User: My target is a PDZ domain of human multiple PDZ domain protein: TIELQKKPGKGLGLSIVGKRNDTGVFVSDIVKGGIADADGRLMQGDQILMVNGEDVRNATQEAVAALLKCSLGTVTLEVGRIK

My starting design is an antibody Fv: VH: QVQLVQSGAEVKKPGASVKVSCKASGYIFTLHDMHWVRQAPGQGLEWMGRINADDGDTKYAPRLQDRVTMTRDTSTSTVYMELSSLRSEDTAVYYCARLPHLGEAEVYWGQGTTVTVSS VL: DVVMTQSPLSLPVTLGQPASISCKSSQSVVLPDFFTLLNWFQQRPGQSPRRLIYEASNRDSGVPDRFSGSGSGTDFTLKISRVEAEDVGVYYCMQSVQEPPTFGQGTRLEIK

Folding the sequences together gives this model.
Amino acid sequence: TIELQKKPGKGLGLSIVGKRNDTGVFVSDIVKGGIADADGRLMQGDQILMVNGEDVRNATQEAVAALLKCSLGTVTLEVGRIK
Amino acid sequence: QVQLVQSGAEVKKPGASVKVSCKASGYIFTLHDMHWVRQAPGQGLEWMGRINADDGDTKYAPRLQDRVTMTRDTSTSTVYMELSSLRSEDTAVYYCARLPHLGEAEVYWGQGTTVTVSS
Amino acid sequence: DVVMTQSPLSLPVTLGQPASISCKSSQSVVLPDFFTLLNWFQQRPGQSPRRLIYEASNRDSGVPDRFSGSGSGTDFTLKISRVEAEDVGVYYCMQSVQEPPTFGQGTRLEIK
């Protein structure tokens, strides 16, 4: 579980991607100097499982992006990582 | 950090083929599509196609579909673009680019590869 | 394909004066969930393009604050509040809401 604090007028500094013909939304880029980068816990390739308690394992990349953009204040992420 | 390094300039005759490489580093290659965009002298940017680096799926511009092939090699993090049946109007600078998809993804362009088609 | 139409195609500007470039799309470039996937790129002579603006109005890292973007739906504008000599080049809008991504024709900015 990772909590990130959005600042007014700023995004979380991360990008996501879904797979063609499959499920799962993954962190594709972490913007250097952004909020997610400064936190340091997220990595490229992490699967986003929950956003503020909402299960997004089967959500589209567009739906997950909208949740991240529309969330205010603390954004709580649960991620999965394959070692 | 992130770099897209393309192969060197090419001079070709009409009817020949050219294959341009683009080696990516500094990020997880399979998480991003790679696009090819060309620019004829004095002209604007023309999207040629893209390849999904993970599964190799491609989409090409309809005007070029019969002549362009894009491939990738995940072991070397390299994308290739091959254009066949070259014509003088194919003279251009060819760029590979990691273009925005969704969110705040950074954008990177290769340095460009000049392909000159002359008789 | 979404057609992106820029105007003007040639823009001579006096140093220190403002410049404004319009980009119009044939279809909305706004996703239902609030994303405006409209980008502005600058290409200086002899160089690869460089992104200036993403999501219509957000400046990319390292872009001076004299550059600003605005607009929604199908009508977008890039403004330079005070043109400097280093701003010479060609400016392109690009949509990425639909594949294929498409570019405007380019606006050549020159110092007169």

How does it sit on the target?

Expert: The structures and binding effects here are all computed, not measured. Numbering is sequential along each chain; binder residues are marked heavy or light, and the rest are the target's.

Heavy CDR3 hydrogen-bonds through its backbone to strand residues Ser15 and Asp29 and reaches helical Gln61 and Glu62. Heavy CDR1 covers Ser28 and Gln44, heavy CDR2 pairs aspartates with loop residue Arg20, and the light chain meets the helix around Ala66 and Lys69.

User: In the model, do heavy H101Y, heavy E104P and light F34V tighten or loosen the complex?

Expert: Heavy His101 hydrogen-bonds to Gln61, heavy Glu104 contacts Gly11 and Ser15, and light Phe34 grazes Lys69 and Cys70. The swaps tighten the modelled complex, making this mutant the incumbent, the design that further swaps build on.

Heavy Tyr101 lies against Gln61 and Glu62, hydrogen-bonding to the latter. Heavy Pro104 nestles against Gly13, Leu14, Ser15 and Val31, and light Val34 against Ala66, Lys69 and Cys70. Closer fit probably helps, though no single swap can take the credit.

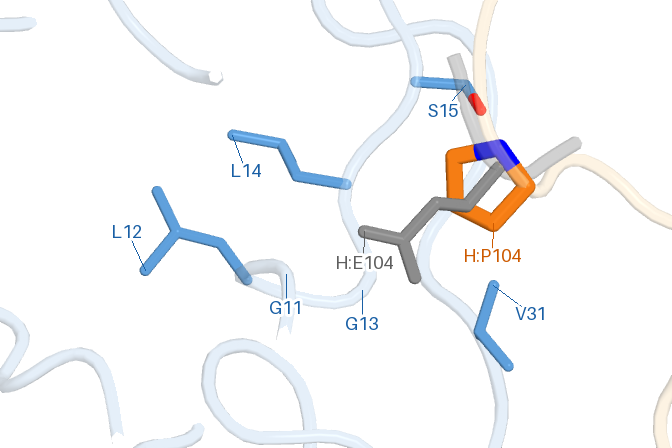
Heavy E104P, with the old side chain gray, the new one orange, and target residues including Gly13, Leu14, Ser15 and Val31 blue. Here and below, any dashes link polar atoms that lie close in one sampled model; the text goes by what most predictions agree on, which may be fewer bonds.

User: Do heavy L31M and A105V reduce predicted binding?

Expert: Heavy Leu31 rests on Ser28 and Gln44; heavy Ala105 touches Asp29 and bonds to Ser15 through its backbone. Yes, predicted binding drops, so the incumbent stays.

The methionine reaches Val17, Phe26, Ser28 and Gly45, and the valine presses on Ser15, but heavy His32 loses Ser28. The longer or branched side chains may displace their neighbours.

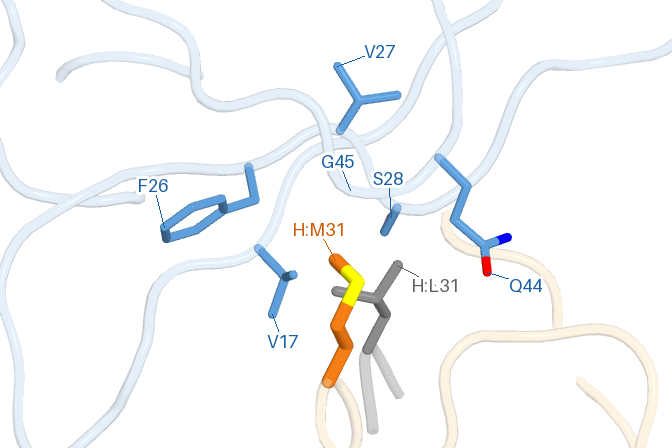
Heavy L31M beside Val17, Phe26, Ser28, Gln44 and Gly45.

User: Do heavy P104S and E106Y impair modelled binding?

Expert: The proline fits between Gly13, Leu14, Ser15 and Val31, and heavy Glu106 has a backbone hydrogen bond to Asp29. No, predicted binding is left about intact, and the incumbent stays.

The serine pairs backbones with Ile16, while the tyrosine keeps the Asp29 bond and leans on Asp29 and Val31. These gains may offset the lost proline packing.

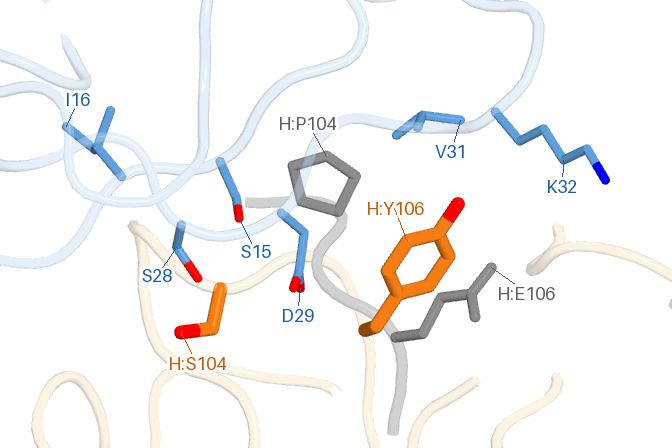
Heavy P104S and E106Y near Ile16, Asp29 and Val31, with the old binder laid onto the new pose.

User: Do heavy Y101H and A105G tighten or loosen the modelled complex?

Expert: The tyrosine holds Gln61 and Glu62, and the alanine meets Ser15 and Asp29. The predicted complex loosens, so neither swap is kept.

The glycine preserves the Ser15 bond, but the histidine only brushes Ser15 and Gln61. Losing the tyrosine's grip on the helix is a plausible cause.

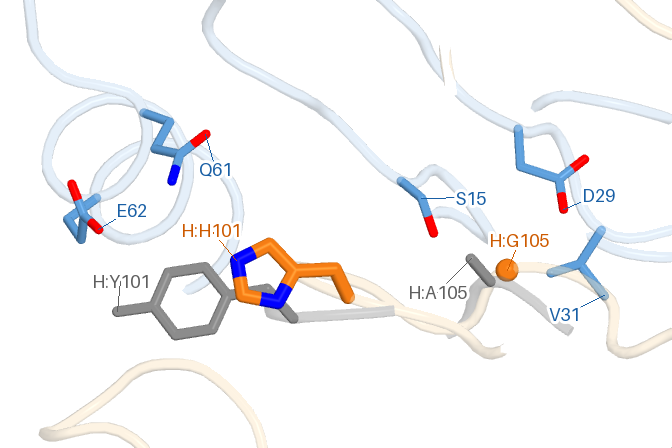
Heavy A105G and Y101H with Ser15, Asp29, Gln61 and Glu62.

User: Are heavy N52D and light P32L expected to reduce binding?

Expert: Neither heavy Asn52, in CDR2, nor light Pro32, in CDR1, has a steady target contact. No, predicted binding rises slightly, and this mutant becomes the incumbent.

The aspartate forms a salt bridge with Arg20, and the leucine reaches Glu62. Charge pairing, added packing or both could supply the gain.

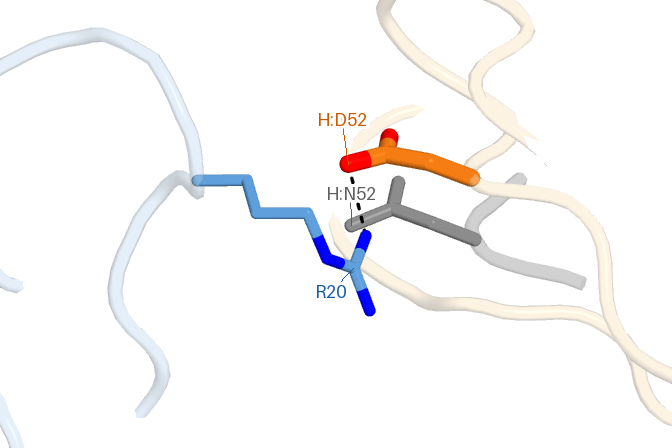
Heavy N52D beside Arg20.

User: Do heavy A105G and E106G impair computed binding?

Expert: The alanine now only skims Ser15 and Asp29, while the glutamate lies against Asp29 and bonds to it through the backbone. No, computed binding improves, and both swaps carry forward.

Heavy Gly105 makes a backbone hydrogen bond to Ser15, and heavy Gly106 to Asp29. Shedding side chains may let the loop settle against the strands, and it removes a negative charge beside Asp29.

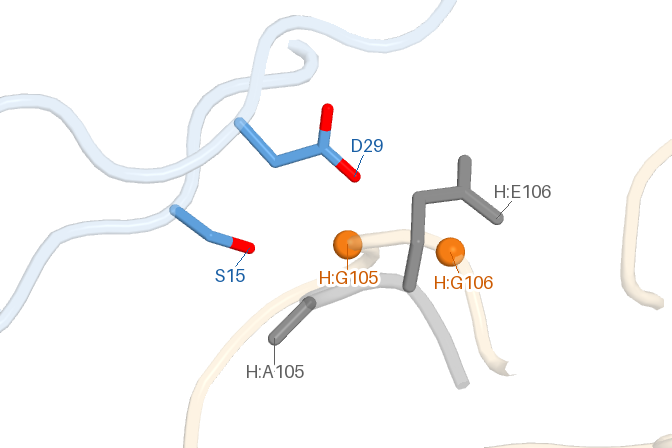
Heavy A105G and E106G with Ser15 and Asp29.

User: In the model, do light V29L and S96N tighten or loosen the complex?

Expert: Light Val29, in CDR1, and light Ser96, in CDR3, have no lasting contact with the target. The modelled complex is essentially unchanged, and the incumbent stays.

The replacements also stay clear. Light Val34 picks up contacts with Ala66 and Lys69, without evident benefit.

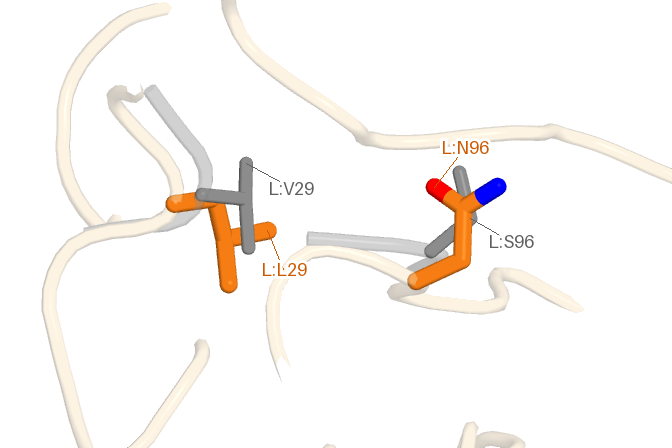
Light V29L and S96N, with no target residue close enough to draw.

User: Do heavy D33H and G106R reduce predicted binding?

Expert: Heavy Asp33, in CDR1, forms a salt bridge with Arg20, and the glycine bonds to Asp29. Yes, predicted binding falls sharply, and the mutant is dropped.

The arginine gains a salt bridge to Asp29, but the histidine leaves Arg20 and heavy Ile28 loses Gln44. The new charge pair apparently cannot repay the lost one, the added bulk, or both.

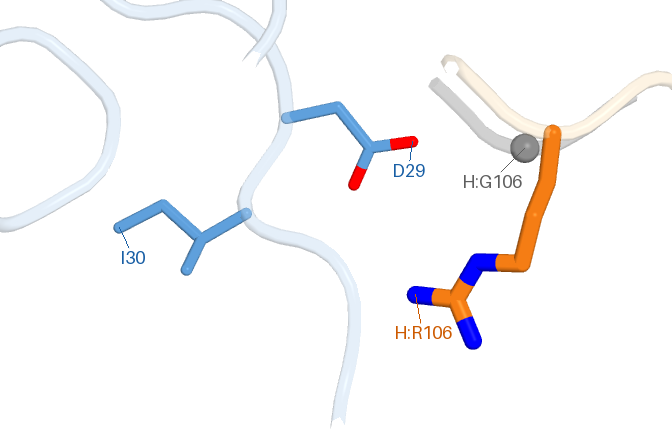
Heavy G106R beside Asp29 and Ile30.

User: Do heavy Y101F and G106E impair modelled binding?

Expert: The tyrosine rests on Gln61 and hydrogen-bonds to Glu62; the glycine bonds to Asp29. Yes, modelled binding is impaired, so the incumbent stands.

Phenylalanine keeps the packing but, lacking a hydroxyl, loses the Glu62 bond. Glutamate keeps the backbone bond but returns a like charge to Asp29. Either could be costly.

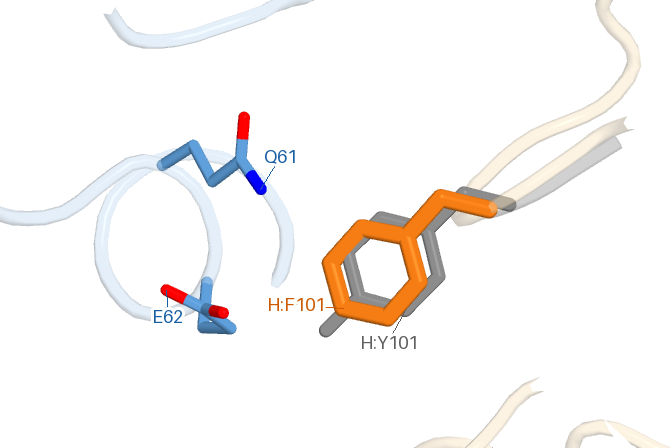
Heavy Y101F with Gln61 and Glu62.

User: Do heavy A53G and light S96N tighten or loosen the predicted complex?

Expert: Heavy Ala53, in CDR2, and light Ser96 both lack steady target contacts. The predicted complex is about as tight as before, and neither swap is kept.

Neither new residue engages the target, and heavy Leu31 merely trades Gln44 for Val17.

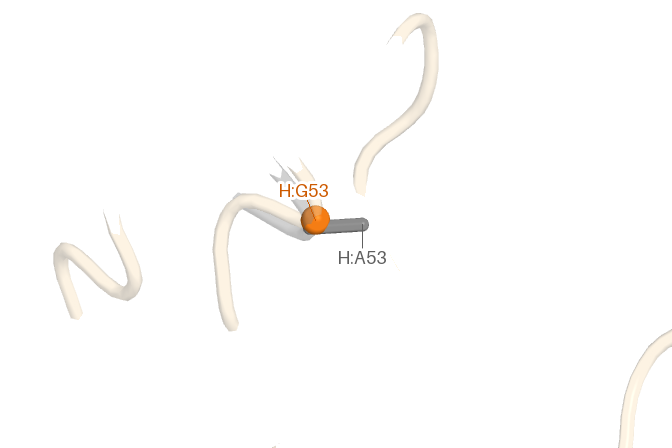
Heavy A53G, with no target residue near enough to show.

User: Are heavy D52N and P104E expected to reduce binding?

Expert: The aspartate pairs with Arg20, and the proline sits against Gly13, Leu14 and Val31. Yes, expected binding is reduced, so the incumbent remains.

The neutral asparagine hardly meets Arg20, and heavy Asp33 loses its bridge too. The glutamate hydrogen-bonds to the backbone of Gly13 and Leu14 in place of the proline's packing. Weaker charge pairing and poorer fit may both contribute.

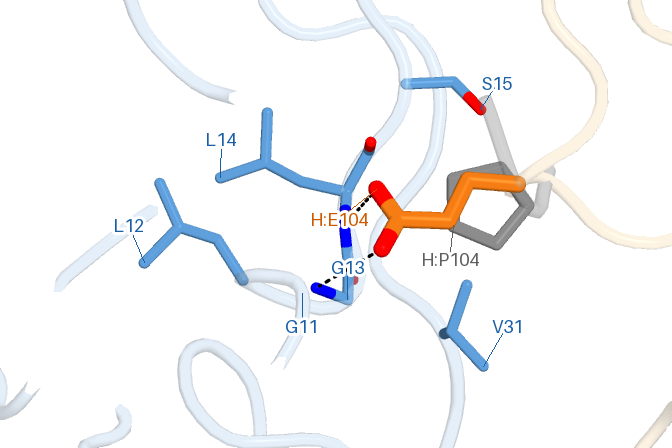
Heavy P104E near Gly13, Leu14, Ser15 and Val31.

User: Do heavy R50S and G106K impair computed binding?

Expert: Heavy Arg50, in CDR2, holds a like charge near Arg20, and the glycine bonds to Asp29. Yes, computed binding is severely impaired, and the mutant is set aside.

The serine has no steady contact and the lysine keeps the backbone bond, while heavy Asp33 loses Arg20 and heavy Ile28 its bond to Gln44. The same losses accompany heavy G106R, suggesting that a long side chain there disturbs the fit, though heavy Arg50 may matter too.

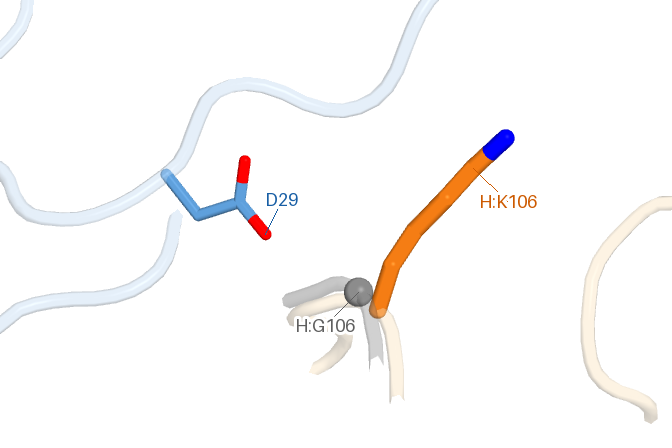
Heavy G106K beside Asp29.

User: In the model, do heavy H32N and light E99D tighten or loosen the complex?

Expert: Heavy His32 lies on Ser28 and hydrogen-bonds to its backbone; light Glu99, in CDR3, grazes Arg20. The modelled complex loosens, and the incumbent stays.

The asparagine still bonds to Ser28, but without the ring's packing or the bond to the backbone. The shorter aspartate has no steady contact. The histidine's fit may be the larger loss.

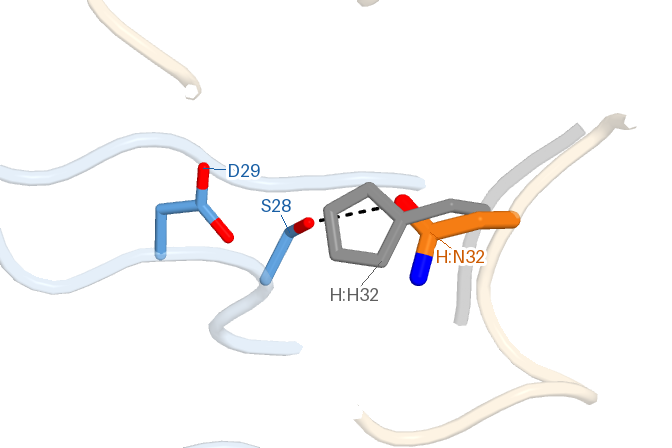
Heavy H32N with Ser28 and Asp29.

User: Do heavy A53G and light P101Y reduce predicted binding?

Expert: Neither heavy Ala53 nor light Pro101, in CDR3, touches the target consistently. No, predicted binding increases slightly, giving a new incumbent.

The replacements make no steady contact either. Light Val34 gains a backbone bond to Lys69 while heavy Ile28 loses one to Gln44, so the contacts do not explain the gain.

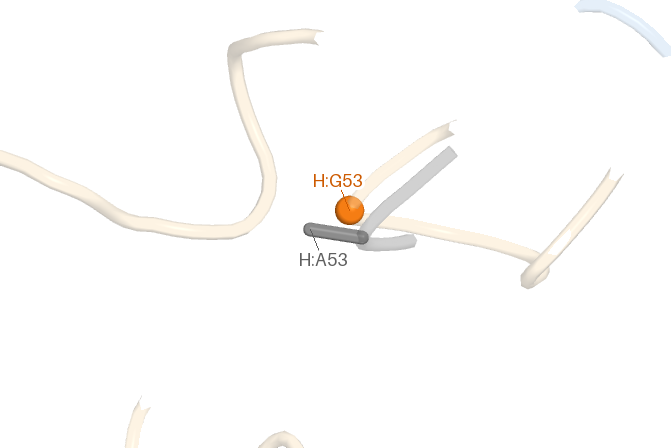
Heavy A53G, with no target residue within drawing range.

User: Do heavy D52N and light V97F impair modelled binding?

Expert: The aspartate bridges to Arg20, while light Val97, in CDR3, sits clear of the target. Yes, modelled binding suffers, and neither swap is kept.

The phenylalanine finds no partner, the asparagine only brushes Arg20, and heavy Asp33 again loses its bridge. Both mutants carrying heavy D52N fare worse, which points to the lost charge.

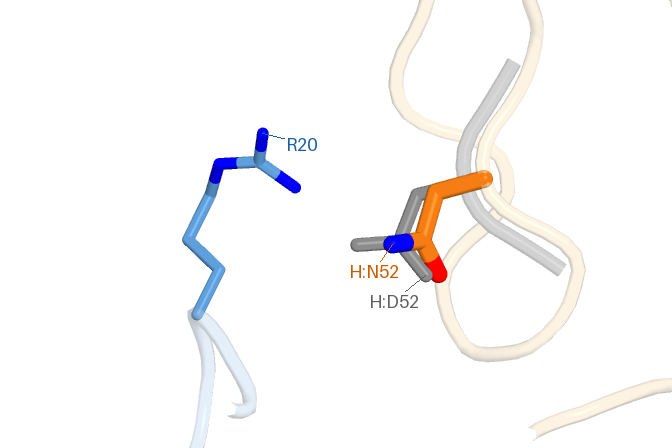
Heavy D52N beside Arg20.

User: Do heavy V107A and light V29L tighten or loosen the computed complex?

Expert: Heavy Val107, in CDR3, and light Val29 have no stable target contacts. The computed complex tightens slightly, and this mutant becomes the incumbent.

Neither replacement engages the target, and heavy Asp55 loses a hydrogen bond to Asn21. The contacts leave this improvement unexplained.

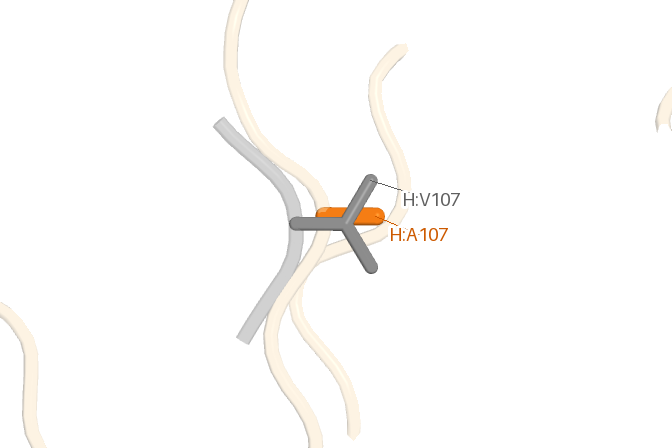
Heavy V107A, with no target residue close enough to appear.

User: Are heavy I28H and Y101L expected to reduce binding?

Expert: Heavy Ile28, in CDR1, rests on Gln44, and the tyrosine holds Gln61 and Glu62. Yes, expected binding drops steeply, so the incumbent stands.

The histidine still meets Gln44, but the leucine scarcely reaches Gln61 and Glu62. Heavy Leu102 also loses Ala65, and light Val34 loses Ala66, suggesting that the tyrosine steadies a wider patch on the helix.

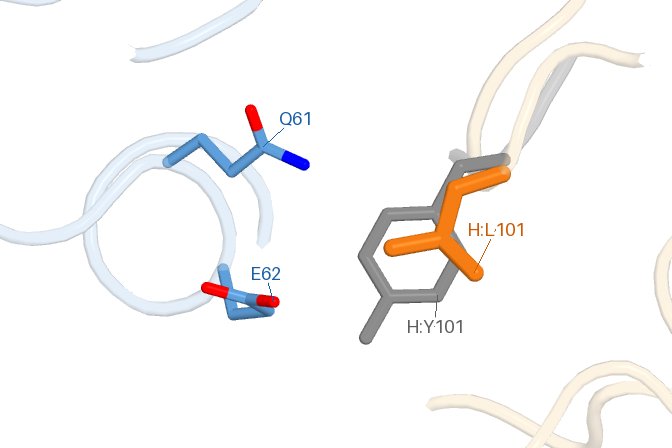
Heavy Y101L with Gln61 and Glu62.

User: Do heavy D55Q, heavy G106K and light L31K impair predicted binding?

Expert: Heavy Asp55 touches Asn21, the glycine bonds to Asp29, and light Leu31 skims Glu62. Yes, predicted binding is impaired, and the incumbent stays.

The glutamine adds hydrogen bonds to Asn21, and light Lys31 still only skims Glu62. Heavy Lys106 loses the Asp29 backbone bond, which may outweigh the glutamine's gains.

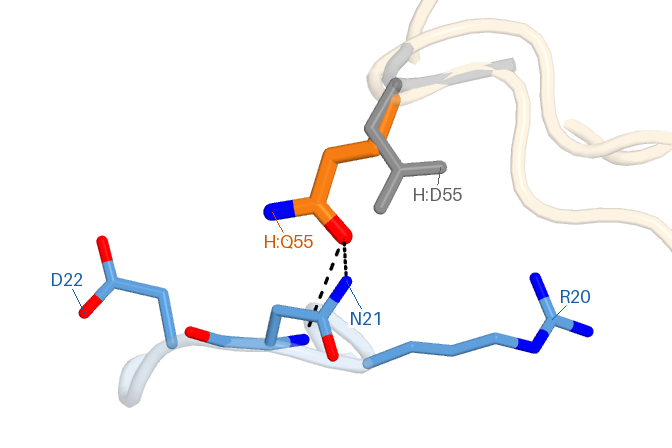
Heavy D55Q near Arg20, Asn21 and Asp22.

User: Which design comes out best overall?

Expert: The incumbent, which carries heavy N52D, A53G, H101Y, E104P, A105G, E106G and V107A with light V29L, P32L, F34V and P101Y. It is predicted to bind far better than the start, and its interface is modelled with confidence.

Its sequence is: VH: QVQLVQSGAEVKKPGASVKVSCKASGYIFTLHDMHWVRQAPGQGLEWMGRIDGDDGDTKYAPRLQDRVTMTRDTSTSTVYMELSSLRSEDTAVYYCARLPYLGPGGAYWGQGTTVTVSS VL: DVVMTQSPLSLPVTLGQPASISCKSSQSLVLLDVFTLLNWFQQRPGQSPRRLIYEASNRDSGVPDRFSGSGSGTDFTLKISRVEAEDVGVYYCMQSVQEPYTFGQGTRLEIK

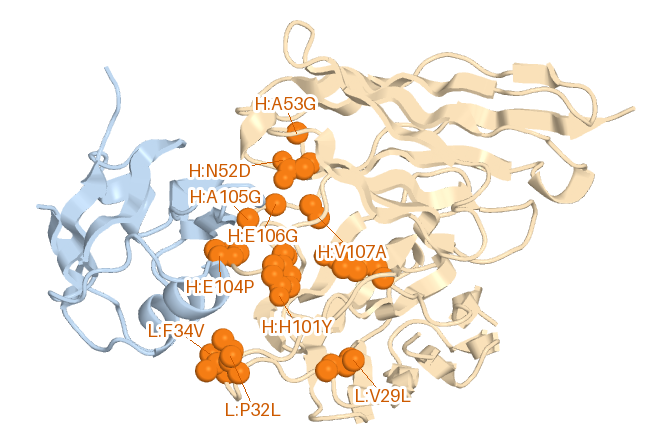
The whole final complex, with the target pale blue, the binder pale orange, and side chains that differ from the start as orange spheres.

User: What does this target want from a binder?

Expert: Along the strands, the predictions favor a compact heavy CDR3 that binds through its backbone: heavy Gly105 and Gly106 at Ser15 and Asp29, with heavy Pro104 against Gly13, Leu14 and Val31, although serine is tolerated there in one pairing. Heavy Arg98 supplies the countercharge to Asp29, and heavy Ile28, Leu31 and His32 cover Gln44 and Ser28.

On the helix, they favor the ring and hydroxyl of heavy Tyr101, nonpolar packing from heavy Leu102 and light Leu32, Val34 and Phe35, and light Glu55 opposite Lys69. Around Arg20, they favor acidic side chains: heavy Asp33, Asp52 and Asp57.

They disfavor long charged residues at heavy 106, neutralizing heavy Asp33 or Asp52, and replacing heavy Tyr101 or His32. Because the swaps come in groups, these preferences are inferences, firmest where a pattern recurs across mutants.